An antibody Fv against a ribonuclease P protein

A tyrosine in a short helix near the N terminus is the landmark of this site, with exposed nonpolar side chains on one side and a histidine-bearing loop and arginines on the other. The target is the ribonuclease P protein component from Candidatus Wildermuthbacteria. Every structure and effect described here comes from a structural model, so each is a plausible prediction that no experiment has checked.

Target sequence: MLPKAYRLSRETDFRAVLKEHKGFREDGLFLKAKKKSGHSLRFGIVVGKNVSLRATKRNRFRRVVSEALQKKLLEIKEGYDAVLIALPKAELKSLAEAEAVLEKLLRKASLLKHNP

Starting antibody: VH: QVQLTESGPGLVAPSQSLSITCTVSGFSLEKDHIHWVRQPPGKGLEWLVVIYADGETYYNSALKSRLSISKDNSKSQVFLKMNSLQTDDTAMYYCARGRVMEYWGQGTTLTVSS VL: DIELTQSPATLSVTPGDSVSLSCRASQSVGKFLHWYQQKSHESPRLLIKYANRRDSGIPSRFSGSGSGTDFTLSINSVETEDFGMYFCQQAFDYPYTFGGGTKLEIK

The two are predicted to dock like this:
Amino acid sequence: MLPKAYRLSRETDFRAVLKEHKGFREDGLFLKAKKKSGHSLRFGIVVGKNVSLRATKRNRFRRVVSEALQKKLLEIKEGYDAVLIALPKAELKSLAEAEAVLEKLLRKASLLKHNP
Amino acid sequence: QVQLTESGPGLVAPSQSLSITCTVSGFSLEKDHIHWVRQPPGKGLEWLVVIYADGETYYNSALKSRLSISKDNSKSQVFLKMNSLQTDDTAMYYCARGRVMEYWGQGTTLTVSS
Amino acid sequence: DIELTQSPATLSVTPGDSVSLSCRASQSVGKFLHWYQQKSHESPRLLIKYANRRDSGIPSRFSGSGSGTDFTLSINSVETEDFGMYFCQQAFDYPYTFGGGTKLEIK
């Protein structure tokens, strides 16, 4: 799971990110990000019933995405609030798959500190 | 260069309140975060509270009823207020800057004694 | 609260020895564990952040490893300036917590 300091939790902050016009899509994930002043970095992860009607599957999907994101946190530019949204019928079968999708998505959004 | 300096009353009586000030230079309080951490004599470190650049705060729940934190960005100062002081609040009090607490002040001693 | 247990409480060594200090968390903290050095009458100094990344200006003889619940700080060829207290700290969940410390002292 993400550390508490990296979690976007306030509804108003979450809504401000979702108002951004530009979003980025890769496989089963959609990303919106809002530039912020300062050095904070926070993520929200949304997995709705359109992914699965079963809460256990939604929670597993959220855990896999969170774990992949946690491994990338130090490589991501600071000064952003971001939301990751699972698209309908999204399926990430492994942590490795989630890492690959997330890497591409962050690169599309220009959120990586540098391109190794 | 980044600097943090704590200042406070030094000695106070039990049941009273106090304010300890962290004065910073070399960075903007609008851009970074400040933690307070205390260390009783000869003992370990206890994290108290953080105030983030955007003003959001998170307190150690064990002390939350007695602590408040605020800041004045224009004066480059962060204030820790403590109420209902007891003798076991005697400690060195540090402010520290950053998400990981990369920079620490020298600390200021608070003694709570009759 | 997440408890951090450091062992041993004291290490007595001769300069030139290599040592390992242990920190164990009561639940997983991922890589969000930091190590600090505190010499007598000084403020804490950040050594290792995020389990294994040296802070700027920290000598290469210091290294960190681990993730989840089991973490190690290693000092290769201890120097006289390294004696003092070492604390681990987790930044995964509030309240942030510190271990009880390991004292590194001259034999």

Heavy and light chain residues carry the prefixes H: and L:, and target residues have none. Numbering runs sequentially along each chain rather than following an antibody scheme. Each step alters the parent sequence, meaning the best design so far.

At the start, the light chain covers Met1 to Lys4, the landmark Tyr6, and the helix bearing Gln70, Leu73 and Leu74. The heavy chain meets Tyr6, Gly38, His39 and Arg42.

What does L:Lys31Pro do in CDR-L1? Predicted affinity falls sharply. The lysine has no stable contact with the target, yet with proline the model cannot place the antibody reliably. Proline restricts the backbone and may distort the loop that holds L:Phe32 against Pro3, Tyr6, Gln70 and Leu73.

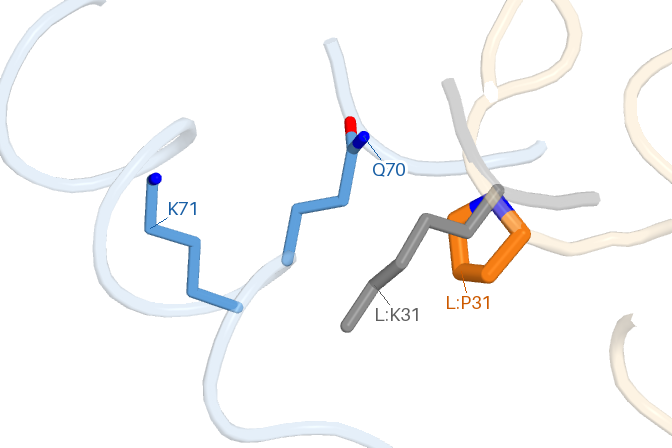
L:Lys31Pro near Gln70 and Lys71, with the old side chain in gray, the new one in orange and target residues in blue. These views use one predicted model apiece and draw its polar contacts as dashes; the text follows the consensus of the predictions, so the two can differ.

How does L:Tyr50His/L:Tyr94Asp fare? The pair is predicted to diminish binding greatly, and no dependable complex emerges. L:Tyr50 in CDR-L2 hydrogen bonds to Tyr6 and rests against Leu74, while L:Tyr94 in CDR-L3 lies along Lys4. Both replacements are smaller and more polar, so lost aromatic surface is a plausible cause, at either position or both.

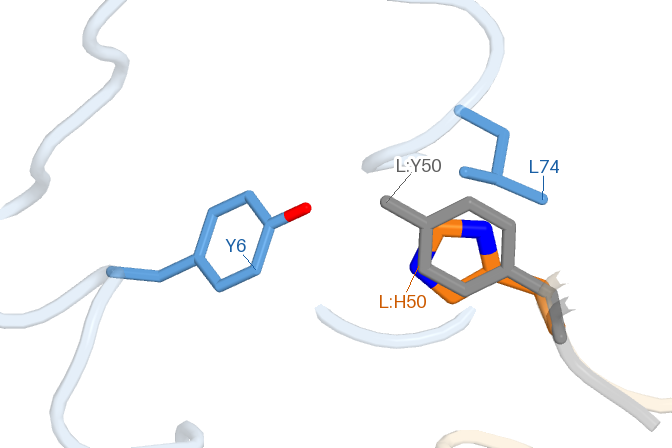
L:Tyr50His beside Tyr6 and Leu74.

What follows from H:Lys31Leu/L:Asp93Trp? Predicted binding is much reduced, and the binding mode becomes uncertain. H:Lys31 in CDR-H1 touches Gly38 and shares a backbone hydrogen bond with His39, and L:Asp93 in CDR-L3 forms a salt bridge with Lys4. Tryptophan cannot supply that charge pairing, though the leucine may also contribute.

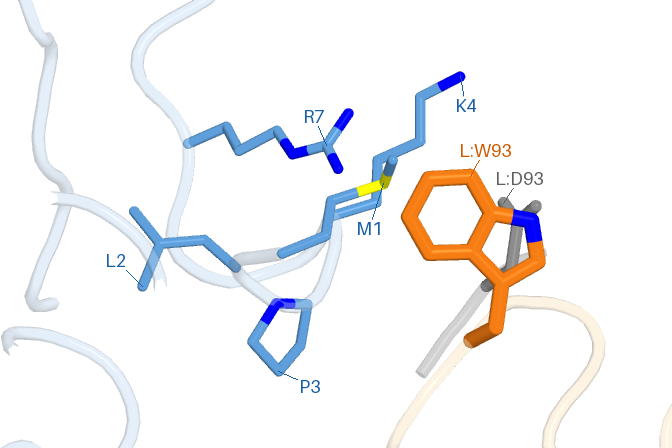
L:Asp93Trp with Met1, Leu2, Pro3, Lys4 and Arg7.

What about H:Tyr52Glu in CDR-H2? Predicted affinity rises. The tyrosine only grazes Ala5, the glutamate finds no lasting partner, and L:Asp93 loses its close fit against Lys4, so the contacts do not explain the gain. An added negative charge may simply suit this basic surface. The substitution enters the parent sequence.

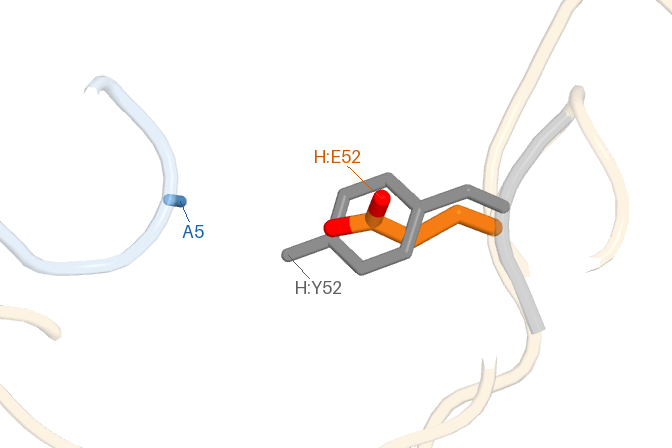
H:Tyr52Glu near Ala5.

How does the complex respond to H:Glu56Arg/L:Phe92Trp? Predicted binding is improved. In CDR-H2, H:Glu56, by now paired with Arg10, gives way to an arginine that forms a salt bridge with Asp13 and lies against Arg10 and Arg42 despite their like charge. H:Glu52 gains a salt bridge to Arg42, which may offset that repulsion.

In CDR-L3, tryptophan keeps the phenylalanine's contacts with Met1, Leu2 and Pro3 and its backbone hydrogen bond to Lys4. The larger ring also reaches Gln70, which L:Phe32 gives up. Either substitution could account for the gain, and both are carried forward.

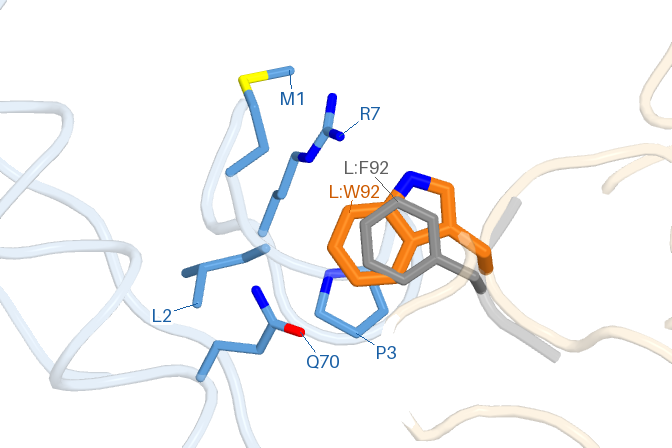
L:Phe92Trp with Met1, Leu2, Pro3, Arg7 and Gln70.

Where does H:Arg56Ser/L:Phe32Ala lead? It is expected to hurt badly. Serine loses the Asp13 salt bridge and only brushes Arg10, and H:Glu52 parts from Arg42. Alanine retains Pro3 but cannot span to Tyr6 and Leu73 as the ring does. New hydrogen bonds from L:Lys31 to Gln70 and L:Tyr50 to Tyr6 apparently fail to compensate.

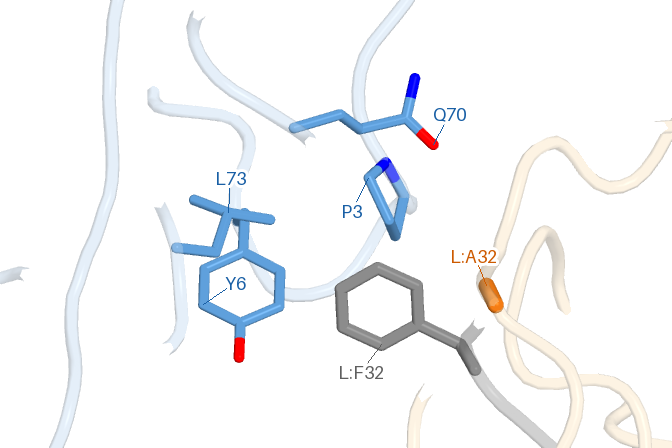
L:Phe32Ala with Pro3, Tyr6, Gln70 and Leu73.

And H:Arg56Thr/L:Asp93Trp? Predicted affinity falls steeply. Threonine hydrogen bonds to Arg10, and H:Asp54 gains a salt bridge there, but the links from H:Arg56 to Asp13 and Arg42 disappear. The tryptophan leans on Lys4 and Arg7, where the aspartate only skims Lys4. Losing the long charged arginine, an acid near basic residues, or both may outweigh these additions.

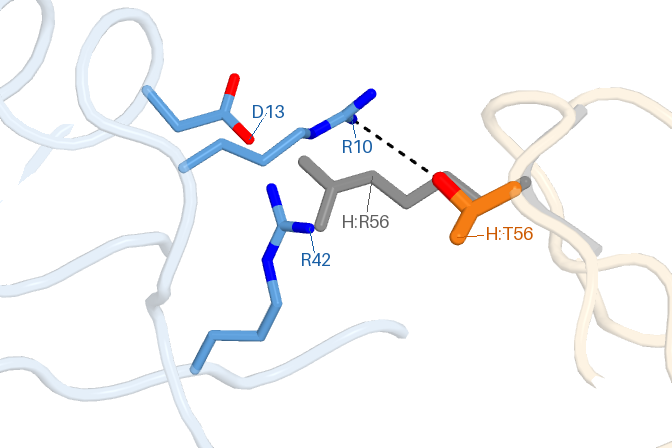
H:Arg56Thr with Arg10, Asp13 and Arg42.

What is the effect of L:Phe32Val/L:Tyr94Glu? Predicted binding is greatly reduced, with no trustworthy placement of the antibody. Valine is probably too short to cover Pro3, Tyr6 and Leu73. Glutamate could in principle pair with Lys4, but it lacks the flat ring that tyrosine offers to the lysine's hydrocarbon stem.

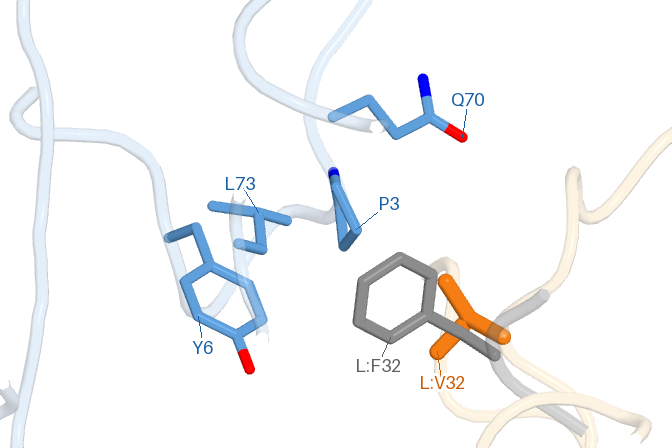
L:Phe32Val with Pro3, Tyr6, Gln70 and Leu73.

What comes of H:Asp32Thr/H:Arg99Leu? These substitutions are expected to hurt. Threonine in CDR-H1 loses the aspartate's light touch on His39. In CDR-H3, leucine trades the arginine's contact with Tyr6 for glancing ones with Ala5, Tyr6, His39 and Glu78. The salt bridge from H:Glu52 to Arg42 also goes, so the cost may be spread across the heavy chain.

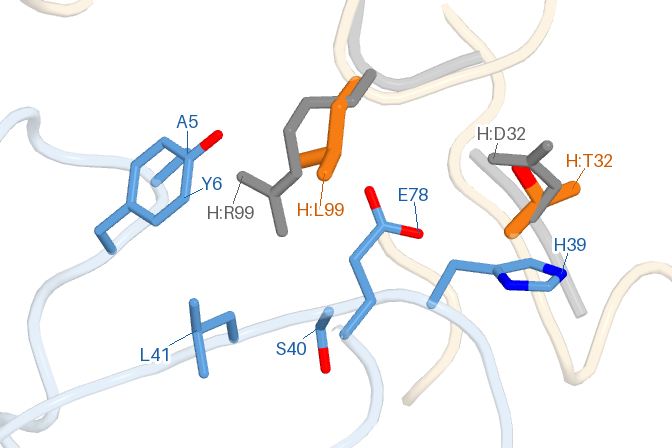
H:Arg99Leu and H:Asp32Thr with Ala5, Tyr6, His39 and Glu78.

What does L:Asp93Trp do by itself? It is predicted to diminish binding. The ring settles against Lys4 and Arg7, making more contact than the aspartate, but an acid may suit these positive neighbors better even without a close salt bridge. The loss is smaller than with H:Arg56Thr included, which suggests that the threonine carries a cost of its own.

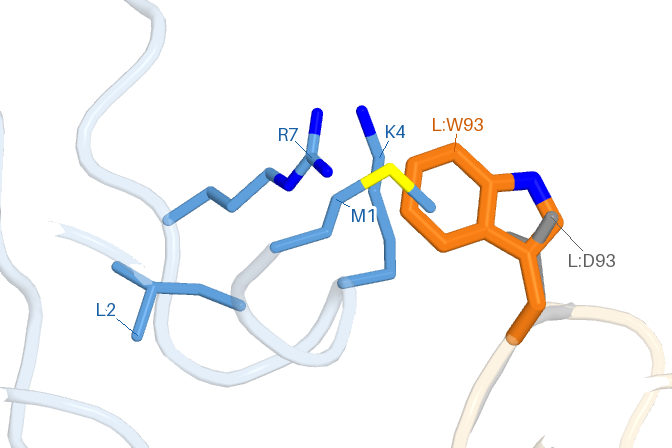
L:Asp93Trp with Met1, Leu2, Lys4 and Arg7.

How does H:Lys31Asp/L:Phe32Leu turn out? Predicted affinity falls a long way. Aspartate loses the backbone hydrogen bond to His39 and only skirts that loop, although H:Glu30 picks up a bond to Ser37. Leucine holds Pro3 but not Tyr6 or Leu73, and L:Trp92 slips off Met1 and Leu2. Hydrophobicity alone may be insufficient at L:32.

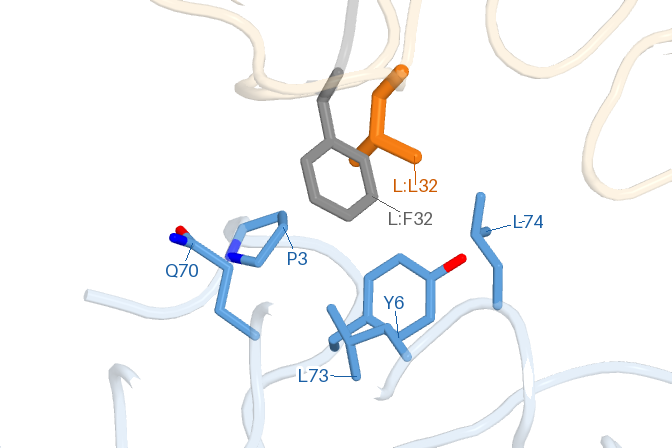
L:Phe32Leu with Pro3, Tyr6, Gln70, Leu73 and Leu74.

What happens with H:Asp32Glu/H:Arg99Pro? Predicted binding is essentially unchanged, and the parent sequence stays. Glutamate grazes His39 just as aspartate does, while proline gives up the contact with Tyr6. The bond from H:Lys31 to His39 and the salt bridge from H:Asp54 to Arg42 vanish too. The contacts do not explain this tolerance, but H:Arg99 appears dispensable in this setting.

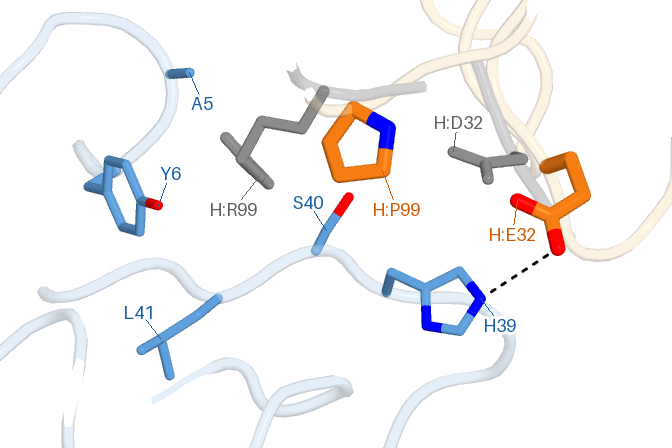
H:Arg99Pro and H:Asp32Glu with Ala5, Tyr6, His39, Ser40 and Leu41.

What does H:His33Phe/L:Tyr94Phe bring? The pair is predicted to boost binding. In CDR-H1, a histidine with no persistent contact becomes a phenylalanine that sits against His39 and Ser40. L:Phe94, lacking the tyrosine's hydroxyl, keeps Lys4 and adds Ala5. H:Lys31 regains Gly38, while L:Phe32 loses Leu73. Less polar rings may fit both spots more snugly, though their shares cannot be separated. Both join the parent sequence.

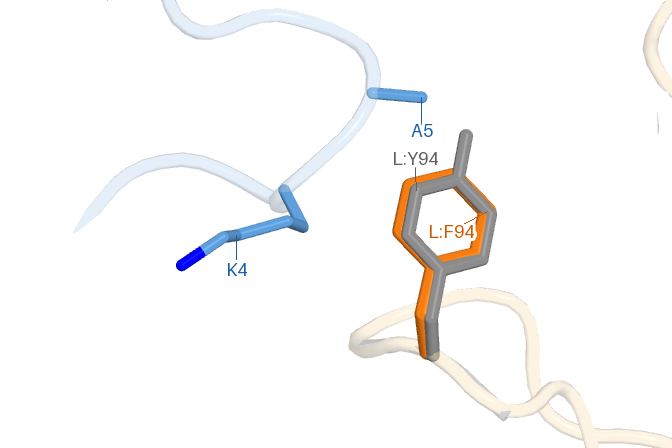
L:Tyr94Phe beside Lys4 and Ala5.

What is the result of H:Glu52Ile/L:Phe94Ser? Predicted binding is severely reduced, and the model settles on no convincing arrangement. Isoleucine cannot replace the glutamate's salt bridge with Arg42, and serine offers little surface to Lys4 and Ala5. Either loss could be responsible.

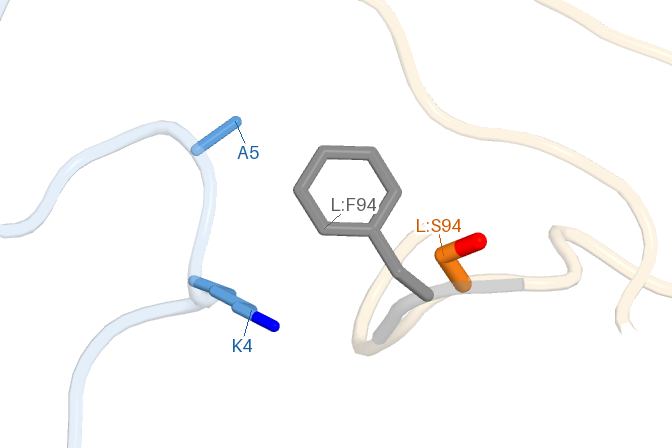
L:Phe94Ser beside Lys4 and Ala5.

How does H:Phe33Tyr/L:Asp93Asn compare? Predicted affinity falls. Tyrosine makes only faint contact with His39 and Ser40, perhaps because its hydroxyl is hard to accommodate. Asparagine brushes Lys4 as aspartate does but lacks the complementary charge. L:Phe32 recovers Leu73, apparently to insufficient benefit.

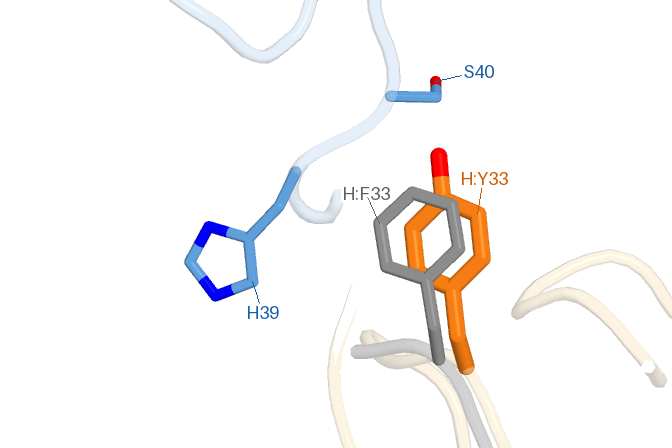
H:Phe33Tyr beside His39 and Ser40.

And what of H:Asp32Trp/L:Ala91Ser? Predicted binding stays about level, so neither is kept. Tryptophan rests against His39 as the aspartate does in this parent, and serine in CDR-L3 grazes Pro3 like the alanine. With no new partners, the extra bulk and the hydroxyl seem to add little.

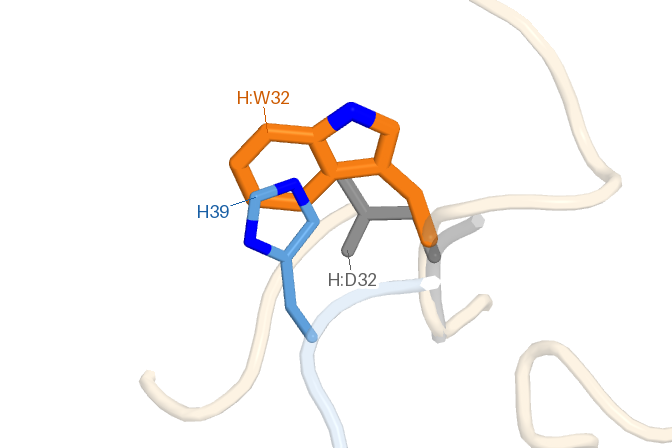
H:Asp32Trp beside His39.

What does H:Lys31Tyr/L:Trp92Thr change? It is expected to hurt. Tyrosine preserves the contacts with Gly38 and His39 and adds Ser37. Threonine keeps the backbone hydrogen bond to Lys4 but leaves Met1, Leu2, Pro3 and Gln70. That uncovered patch is the likelier cause, even though L:Phe32 regains Leu73 and L:Asp93 closes on Lys4.

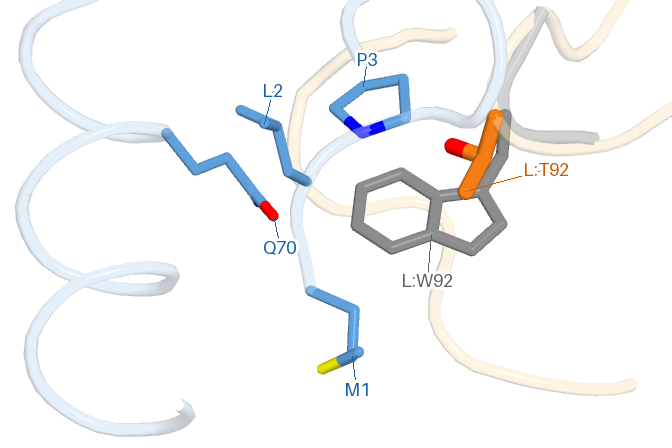
L:Trp92Thr with Met1, Leu2, Pro3 and Gln70.

How does H:Phe33Leu/H:Arg99Tyr play out? Predicted affinity falls heavily. Leucine loses the ring's hold on His39 and Ser40. H:Arg99, which here lies against Tyr6 and hydrogen bonds to it and to the His39 backbone, becomes a tyrosine that meets Ala5, Ser40 and the Leu41 backbone instead. H:Arg56 loses its close fit with Arg42, and L:Phe94 leaves Ala5, suggesting a wider shift in the interface.

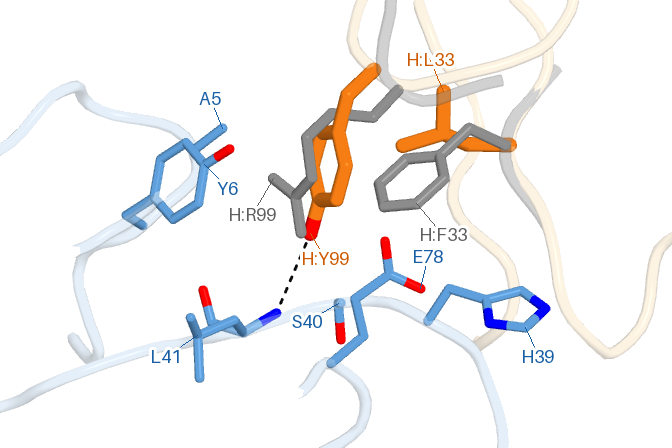
H:Arg99Tyr and H:Phe33Leu with Ala5, Tyr6, His39, Ser40 and Leu41.

The best design overall carries H:His33Phe/H:Tyr52Glu/H:Glu56Arg/L:Phe92Trp/L:Tyr94Phe. Its predicted binding is far better than that of the starting antibody, and its interface is modelled with confidence.

Final antibody: VH: QVQLTESGPGLVAPSQSLSITCTVSGFSLEKDFIHWVRQPPGKGLEWLVVIEADGRTYYNSALKSRLSISKDNSKSQVFLKMNSLQTDDTAMYYCARGRVMEYWGQGTTLTVSS VL: DIELTQSPATLSVTPGDSVSLSCRASQSVGKFLHWYQQKSHESPRLLIKYANRRDSGIPSRFSGSGSGTDFTLSINSVETEDFGMYFCQQAWDFPYTFGGGTKLEIK

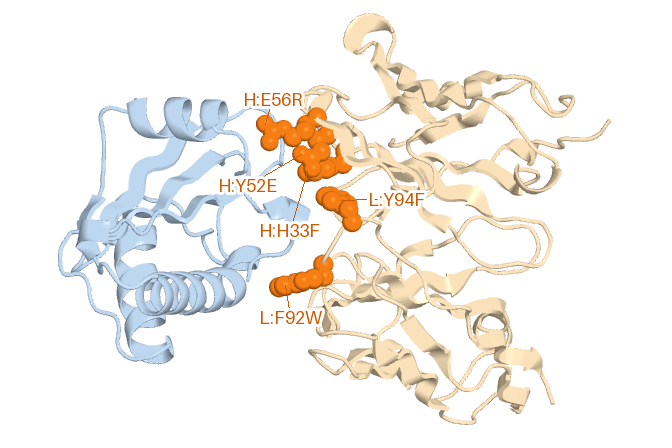
The whole final complex, with the target in pale blue, the antibody in pale orange and side chains that differ from the start as orange spheres.

What does this target want from a binder? The predictions favor aromatic rings around its N terminus: L:Trp92 over Met1 to Pro3, L:Phe32 against Pro3 and Tyr6, and L:Phe94 along Lys4 and Ala5. L:Tyr50 and L:Arg53 cover Leu74, and H:Phe33 meets His39 and Ser40, beside the backbone hydrogen bond from H:Lys31.

For the charged areas, the predictions favor acids at H:52 and H:54 facing Arg42, arginine at H:56 reaching Asp13, and aspartate at L:93 near Lys4. H:32 and L:91 look more permissive. Arginine at H:99 links Tyr6 and His39, although one design with proline there holds level.

The predictions argue against proline at L:31, tryptophan at L:93, short polar residues at H:56, and smaller or acidic replacements for the interface rings. Most of this evidence comes from paired substitutions, so the overall pattern is firmer than the preference at any single position.